Side-chain requirements of a minibinder against a fibronectin type-III domain-containing protein

The target was a fibronectin type-III domain-containing protein from an Acidobacteriota bacterium, and the sequence used may represent a single domain of it. The site comprised several β-strands and their adjoining loops, with a mixture of small, aromatic and charged side chains.

The target sequence was: MSRVDQGKSGELLVKVTPVQRARHYEIRYGALGTGGTPATTFGSTAIASAQKAASVDNLTPGTTYTFQVRAYGKLGFTEWSNPVQRMCI

The starting design, a helical minibinder of 92 residues, was: SKKEKLASKLMSILKSNDSDSVKIKKLKKVLKNYLKNIKDKKERKSKLKKANEIIDASFEDGIDDPHGPAMFFVIAIGENADEFEEMFKKLQ

All structures and effects on binding described here were computed, and none was measured in an experiment. Each candidate was made from the best design so far, termed the reference, and compared with it. The starting design served as the initial reference, although the model could not place it on the target with confidence.

The first candidate combined Lys42 to Leu, in helix 3 of the binder, with Ile75 to Val, in helix 4, and it ranked worse. Neither it nor the starting design had a reliable pose, so contacts could not explain the difference. Both replacements were discarded.

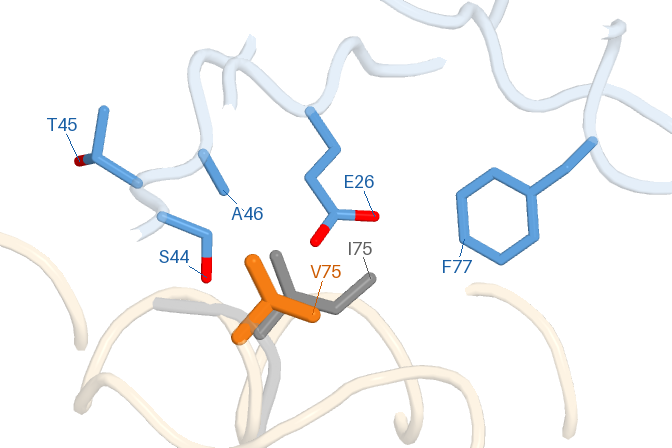
Ile75 to Val beside target Glu26, Ser44, Thr45, Ala46 and Phe77, with the old side chain in gray, the new one in orange and target residues in blue. Only one of the repeated predictions is pictured each time, with dashes for its possible hydrogen bonds; some don't hold up in repeat predictions, and the text doesn't count them.

Phe72 to Met, in helix 4, gave a far better predicted binder. The design now adopted a well-defined pose, in which Met72 lay against target His24, Tyr25, Ala46 and Tyr72, all on strands. Methionine is hydrophobic like phenylalanine but is slender and flexible, and it may have followed the contours of this surface where a rigid ring could not. This candidate became the reference.

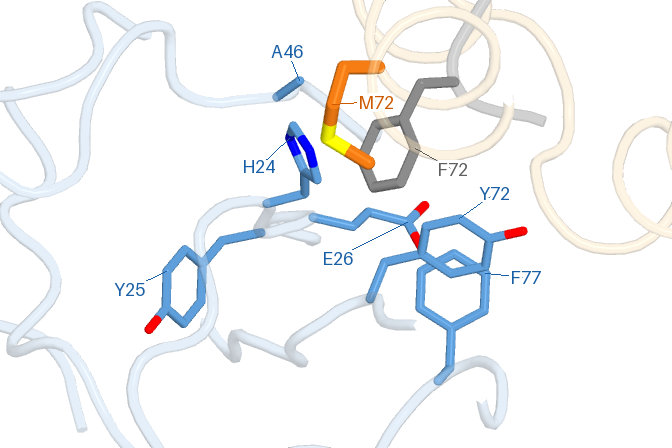
Phe72 to Met among target His24, Tyr25, Glu26, Ala46, Tyr72 and Phe77.

Ile63 to Leu and Asn80 to Ser, both in binder loops, together lowered computed binding. Neither position made a persistent contact with the target before or after replacement, so the interface offered no direct explanation. The reference kept Ile63 and Asn80.

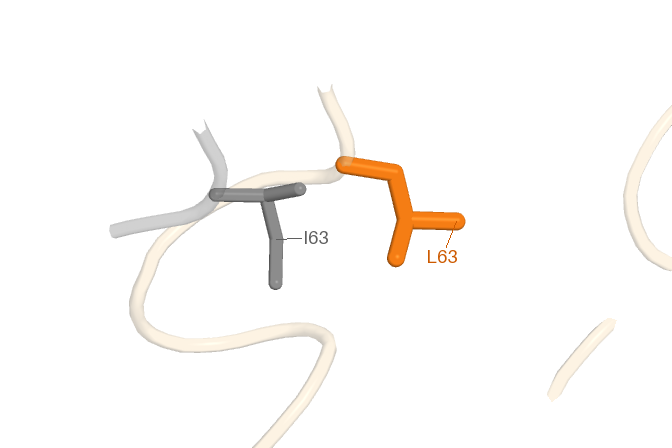
Ile63 to Leu, with no target residue near enough to be drawn.

Gly62 to Ala, in the loop following helix 3, was predicted to destabilize the complex severely. The backbone of Gly62 had formed a hydrogen bond with target Arg23, whereas the alanine variant could no longer be placed reliably. Glycine can adopt backbone angles that are unfavorable for other residues, and the added methyl group may have distorted the turn that presented this backbone to the arginine. Glycine was retained.

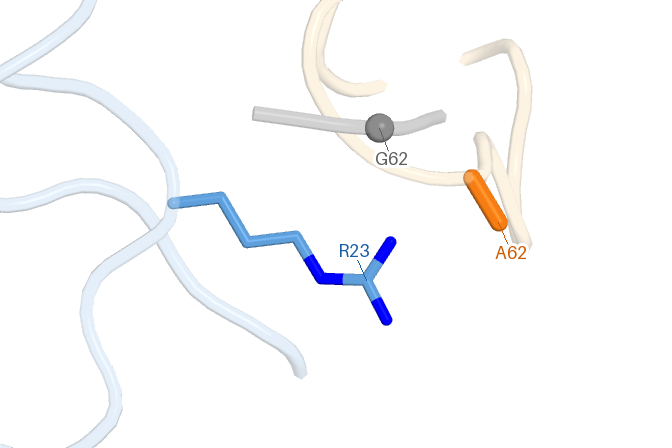
Gly62 to Ala next to target Arg23.

With Ala57 to Asp in helix 3 and Glu85 to Val in helix 5, computed binding went up. Binder Ala57 had rested against target Ala48, and the aspartate instead formed a salt bridge with target Lys52. Glu85 had lain against target Tyr72 and Phe77, while valine kept the Phe77 contact alone. Elsewhere, binder Ile54 lost its contact with target Ile47. Either the new charge pair or a nonpolar partner for the phenylalanine ring could have accounted for the gain, and their contributions were not separated. Both replacements were carried forward.

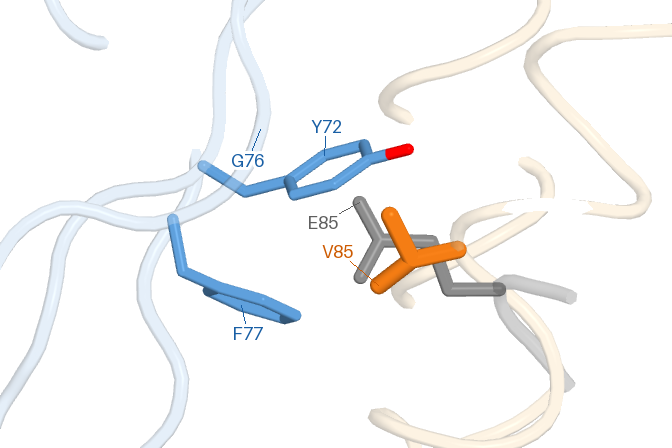
Glu85 to Val with target Tyr72, Gly76 and Phe77.

Lys50 to Arg, in helix 3, was predicted to stabilize the complex. The lysine had donated a hydrogen bond to the backbone of target Ser55. Arginine bonded instead to the backbone of target Ala46 and lay against target Ala54, and binder Ser46 gained a hydrogen bond to target Asp57. The flat guanidinium group offers both hydrogen-bond donors and a surface for packing, which may have suited strands whose small side chains left the backbone accessible. Arg50 entered the reference.

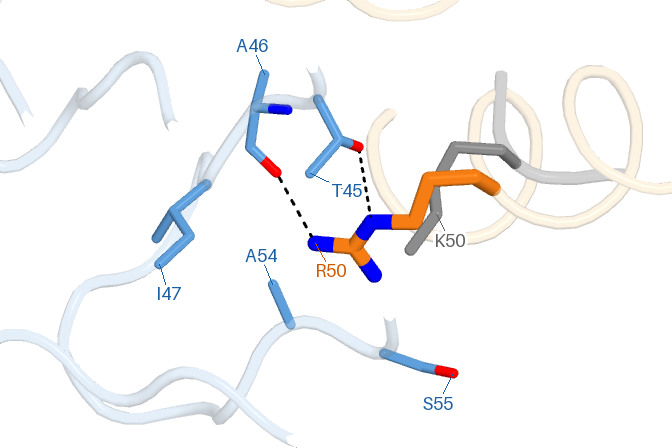
Lys50 to Arg with target Thr45, Ala46, Ile47, Ala54 and Ser55.

Ser46 to Lys, a turn earlier in the same helix, ranked worse. The serine's hydrogen bond to target Asp57 became a salt bridge, but binder Arg50 no longer rested on target Ala54. An exposed salt bridge often yields little, because both charges must shed water and a long side chain must lose mobility, and here it may not have offset the disturbance to Arg50. The serine stayed.

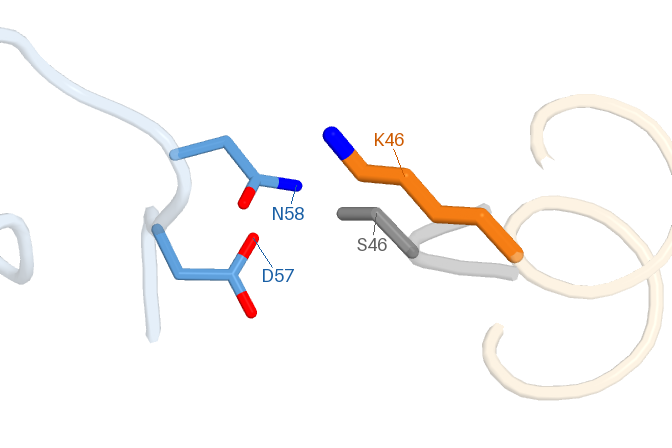
Ser46 to Lys opposite target Asp57 and Asn58.

Ala81 to Lys with Asp82 to Glu, adjacent in helix 5, made the design far less likely to bind, by the model. In the reference, Ala81 sat against target Phe77 and Asp82 formed a salt bridge with target Arg70, but the candidate had no dependable pose. Lysine may have crowded the ring or brought a positive charge too near the arginine, and the longer glutamate may have misaligned the salt bridge. The loss could not be assigned to either replacement, and neither was kept.

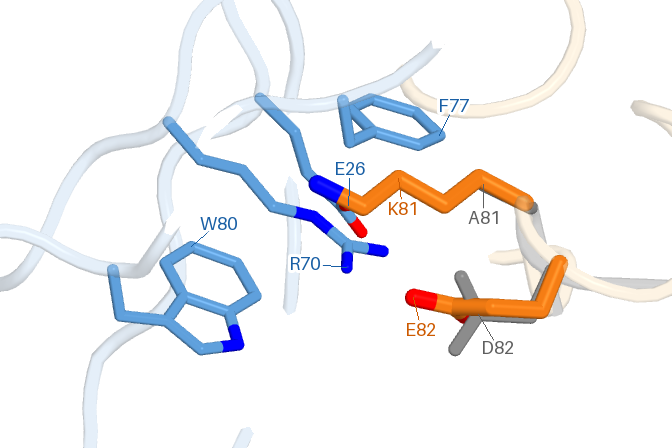
Ala81 to Lys and Asp82 to Glu, laid onto the reference pose, with target Glu26, Arg70, Phe77 and Trp80.

Asp57 to Ala in helix 3, paired with Ile75 to Ala in helix 4, sent computed binding sharply down. Binder position 57 gave up its salt bridge and packing with target Lys52 and only grazed target His24 and Ala48. Ile75 had spanned target Glu26, Ser44, Thr45 and Ala46, of which alanine reached only Glu26. The pose also shifted. Binder Arg50 left target Ala46 and Ala54 for the backbone of Ser55, binder Ser46 lost its hydrogen bond, and binder Ile54 came against target His24 and Ile47. Removing a charge pair and hydrophobic bulk together probably loosened the fit, and the reference was unchanged.

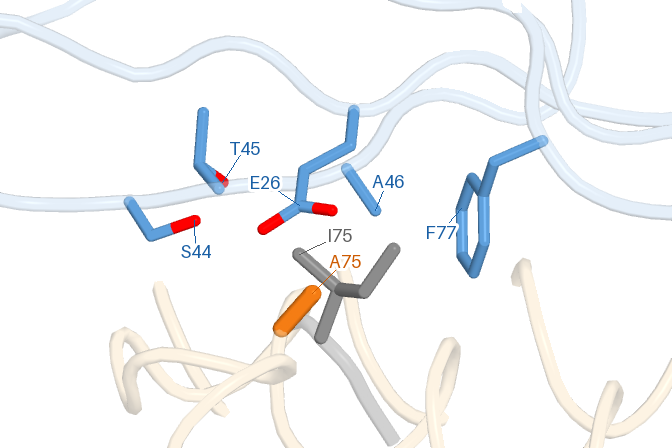
Ile75 to Ala over target Glu26, Ser44, Thr45, Ala46 and Phe77.

Ile75 to Val, combined with Phe88 to Leu in helix 5, gave a much poorer predicted binder. Valine touched the same target residues as isoleucine, while position 88 lost a marginal contact with target Tyr72. Packing also disappeared between binder Arg50 and target Ala54, binder Asp61 and target Ser49, and binder Met72 and target Ile47. Contacts at the replaced positions did not explain so large a fall, although the scattered losses suggested that one or both smaller side chains had altered how the helices were seated. The pair was dropped.

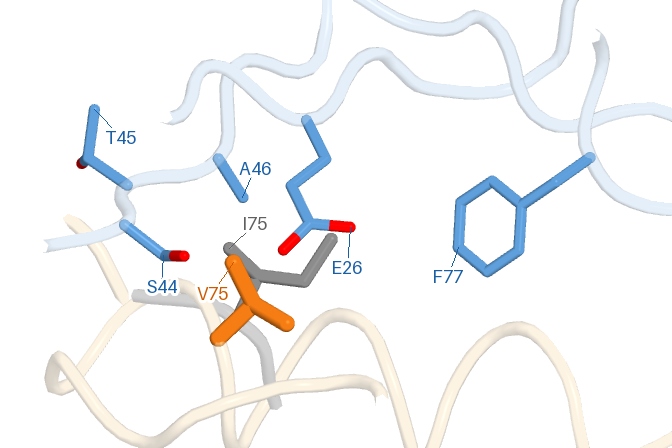
Ile75 to Val over target Glu26, Ser44, Thr45, Ala46 and Phe77.

A candidate carrying Ile54 to Leu in helix 3 and Met72 to Tyr in helix 4 ranked far worse. Ile54 had contacted target Ala46, and Met72 had nestled among target His24, Tyr25, Ala46, Ile47, Ala48 and Tyr72. After replacement, the model found no convincing arrangement of the complex. This recalled the starting design, which also had an aromatic ring at binder position 72, but the leucine could have been responsible as well. Neither replacement was adopted.

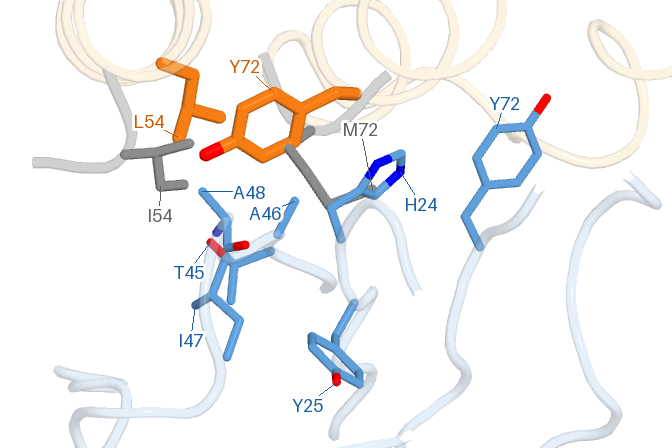
Met72 to Tyr and Ile54 to Leu with target His24, Tyr25, Thr45 through Ala48, and Tyr72.

Ile54 to Leu together with Phe84 to Ala, in helix 5, was predicted to destabilize the complex greatly. The reference pose, with Ile54 against target Ala46, again gave way to an uncertain placement. Phe84 had made no lasting contact with the target, so any effect of removing its ring was presumably indirect, perhaps through the binder's own packing. Leu54 was common to this candidate and the preceding one, which cast suspicion on it without isolating its effect. The reference stood.

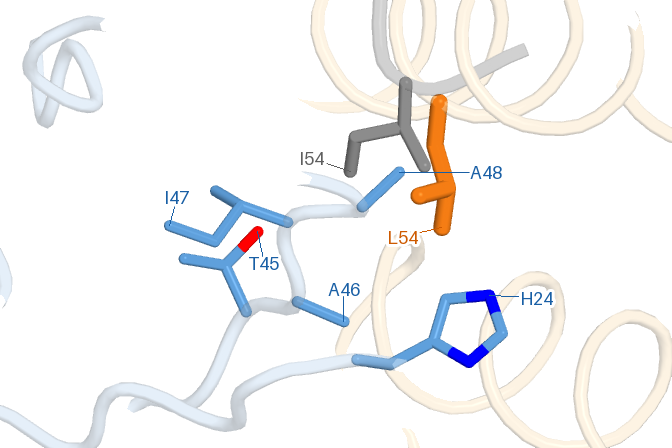
Ile54 to Leu near target His24, Thr45, Ala46, Ile47 and Ala48.

Ile54 to Val together with Glu79 to Phe, in a loop, made the design more likely to bind, by the model. Valine preserved the contact with target Ala46, and position 79 had no consistent target contact with either side chain. Binder Lys49 gained a salt bridge with target Asp57, while binder Asp61 ceased to pack against target Ser49. Valine shares the β-branched shape of isoleucine, which leucine lacks, and its smaller size may have let helix 3 settle more favorably. An indirect contribution from Phe79 could not be excluded, and both replacements passed into the reference.

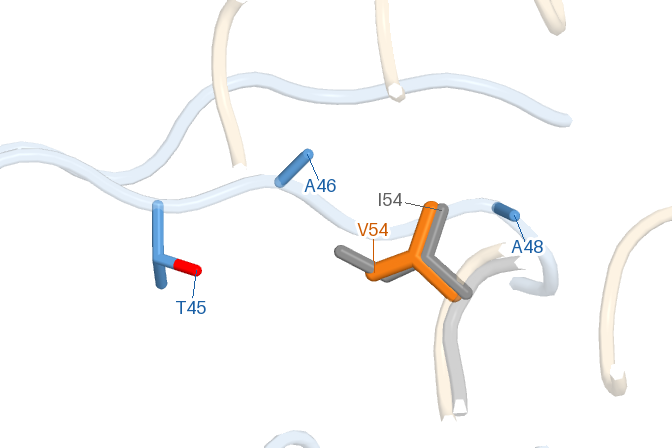
Ile54 to Val near target Thr45, Ala46 and Ala48.

Ile75 to Ala, on its own, caused a large drop in computed binding. In this reference, isoleucine covered target Glu26, Thr45, Ala46 and Phe77, and alanine retained only Glu26. Binder Val54 parted from target Ala46, and the hydrogen bonds of binder Asp61 and Gly62 with target Ser49 and Arg23, respectively, were lost. Binder Arg50 gained hydrogen bonds to target Thr45 and the Ser55 backbone, and Met72 reached target Ala48, but these evidently did not compensate. This candidate isolated position 75 and suggested that its bulk helped hold the wider interface in register. Isoleucine was kept.

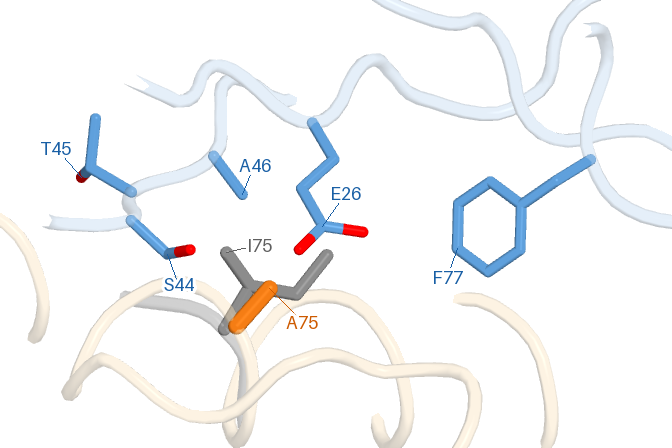
Ile75 to Ala beside target Glu26, Ser44, Thr45, Ala46 and Phe77.

Ala81 to Thr, in helix 5, produced a poorer predicted binder. Threonine maintained the contact with target Phe77 and added a hydrogen bond to target Arg70, but the salt bridge between that arginine and binder Asp82 disappeared. The hydroxyl group appeared to compete with its own neighbor, trading a charge pair for a probably less valuable neutral bond. Alanine remained in place.

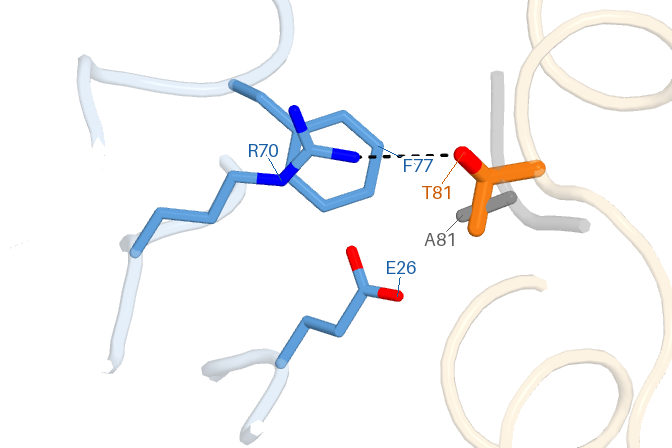
Ala81 to Thr with target Glu26, Arg70 and Phe77.

Ser46 to Lys, now made in the reference containing Val54 and Phe79, ranked worse. In place of the serine's hydrogen bond to target Asp57, lysine lay against that residue, bonded to its backbone and formed a hydrogen bond with target Tyr29. These added contacts did not explain the decline, although the cost of ordering and desolvating a long, charged side chain would be consistent with both lysine candidates at this position. The replacement was not retained.

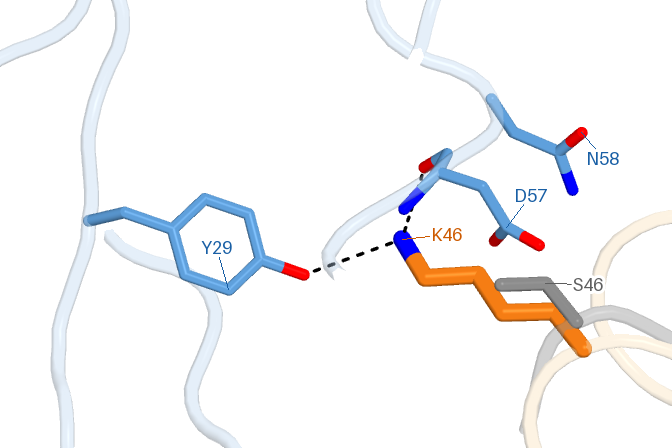
Ser46 to Lys with target Tyr29, Asp57 and Asn58.

The best design overall carried Lys50 to Arg, Ile54 to Val, Ala57 to Asp, Phe72 to Met, Glu79 to Phe and Glu85 to Val. It ranked far better than the starting design, and its interface was predicted with confidence.

Its sequence was: SKKEKLASKLMSILKSNDSDSVKIKKLKKVLKNYLKNIKDKKERKSKLKRANEVIDDSFEDGIDDPHGPAMMFVIAIGFNADEFVEMFKKLQ

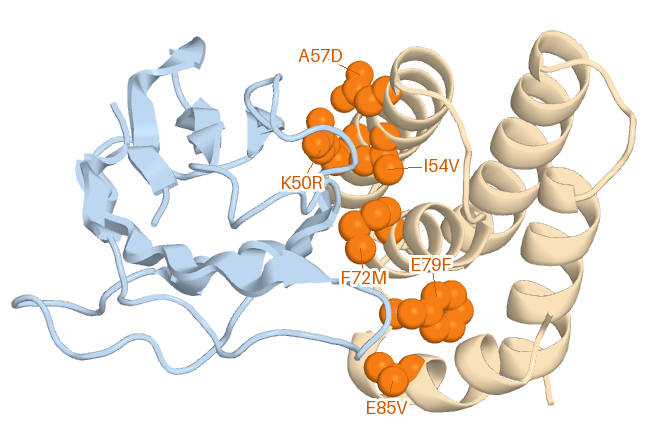
The whole final complex, with the target in pale blue, the binder in pale orange and the side chains that differ from the start as orange spheres.

The predictions favored a nonpolar center on helix 4, with flexible Met72 against target His24, Tyr25, Ala46, Ile47 and Tyr72, and the full bulk of Ile75 across target Glu26, Thr45, Ala46 and Phe77. In the best design, a compact β-branched residue at binder position 54 also met target Ala46, while binder Met71, Ala81 and Val85 gathered around target Phe77.

Around this center, the favored design matched the target's charges and exposed backbone. Binder Asp57 and Glu60 paired with target Lys52, binder Asp64 with target Arg23, binder Asp82 with target Arg70, and binder Lys49 with target Glu11 and Asp57. Single replacements supported arginine at position 50 for reaching the strand backbone, a short serine at 46 opposite target Asp57, and glycine at 62 beside target Arg23.

The predictions disfavored alanine at binder positions 62 and 75, phenylalanine at 72, lysine at 46 and threonine at 81, even though the latter two made new polar contacts. Leucine at 54, tyrosine at 72, valine at 75 and lysine at 81 also appeared only in poorer predicted binders, but the case against them was less certain because each was accompanied by another replacement.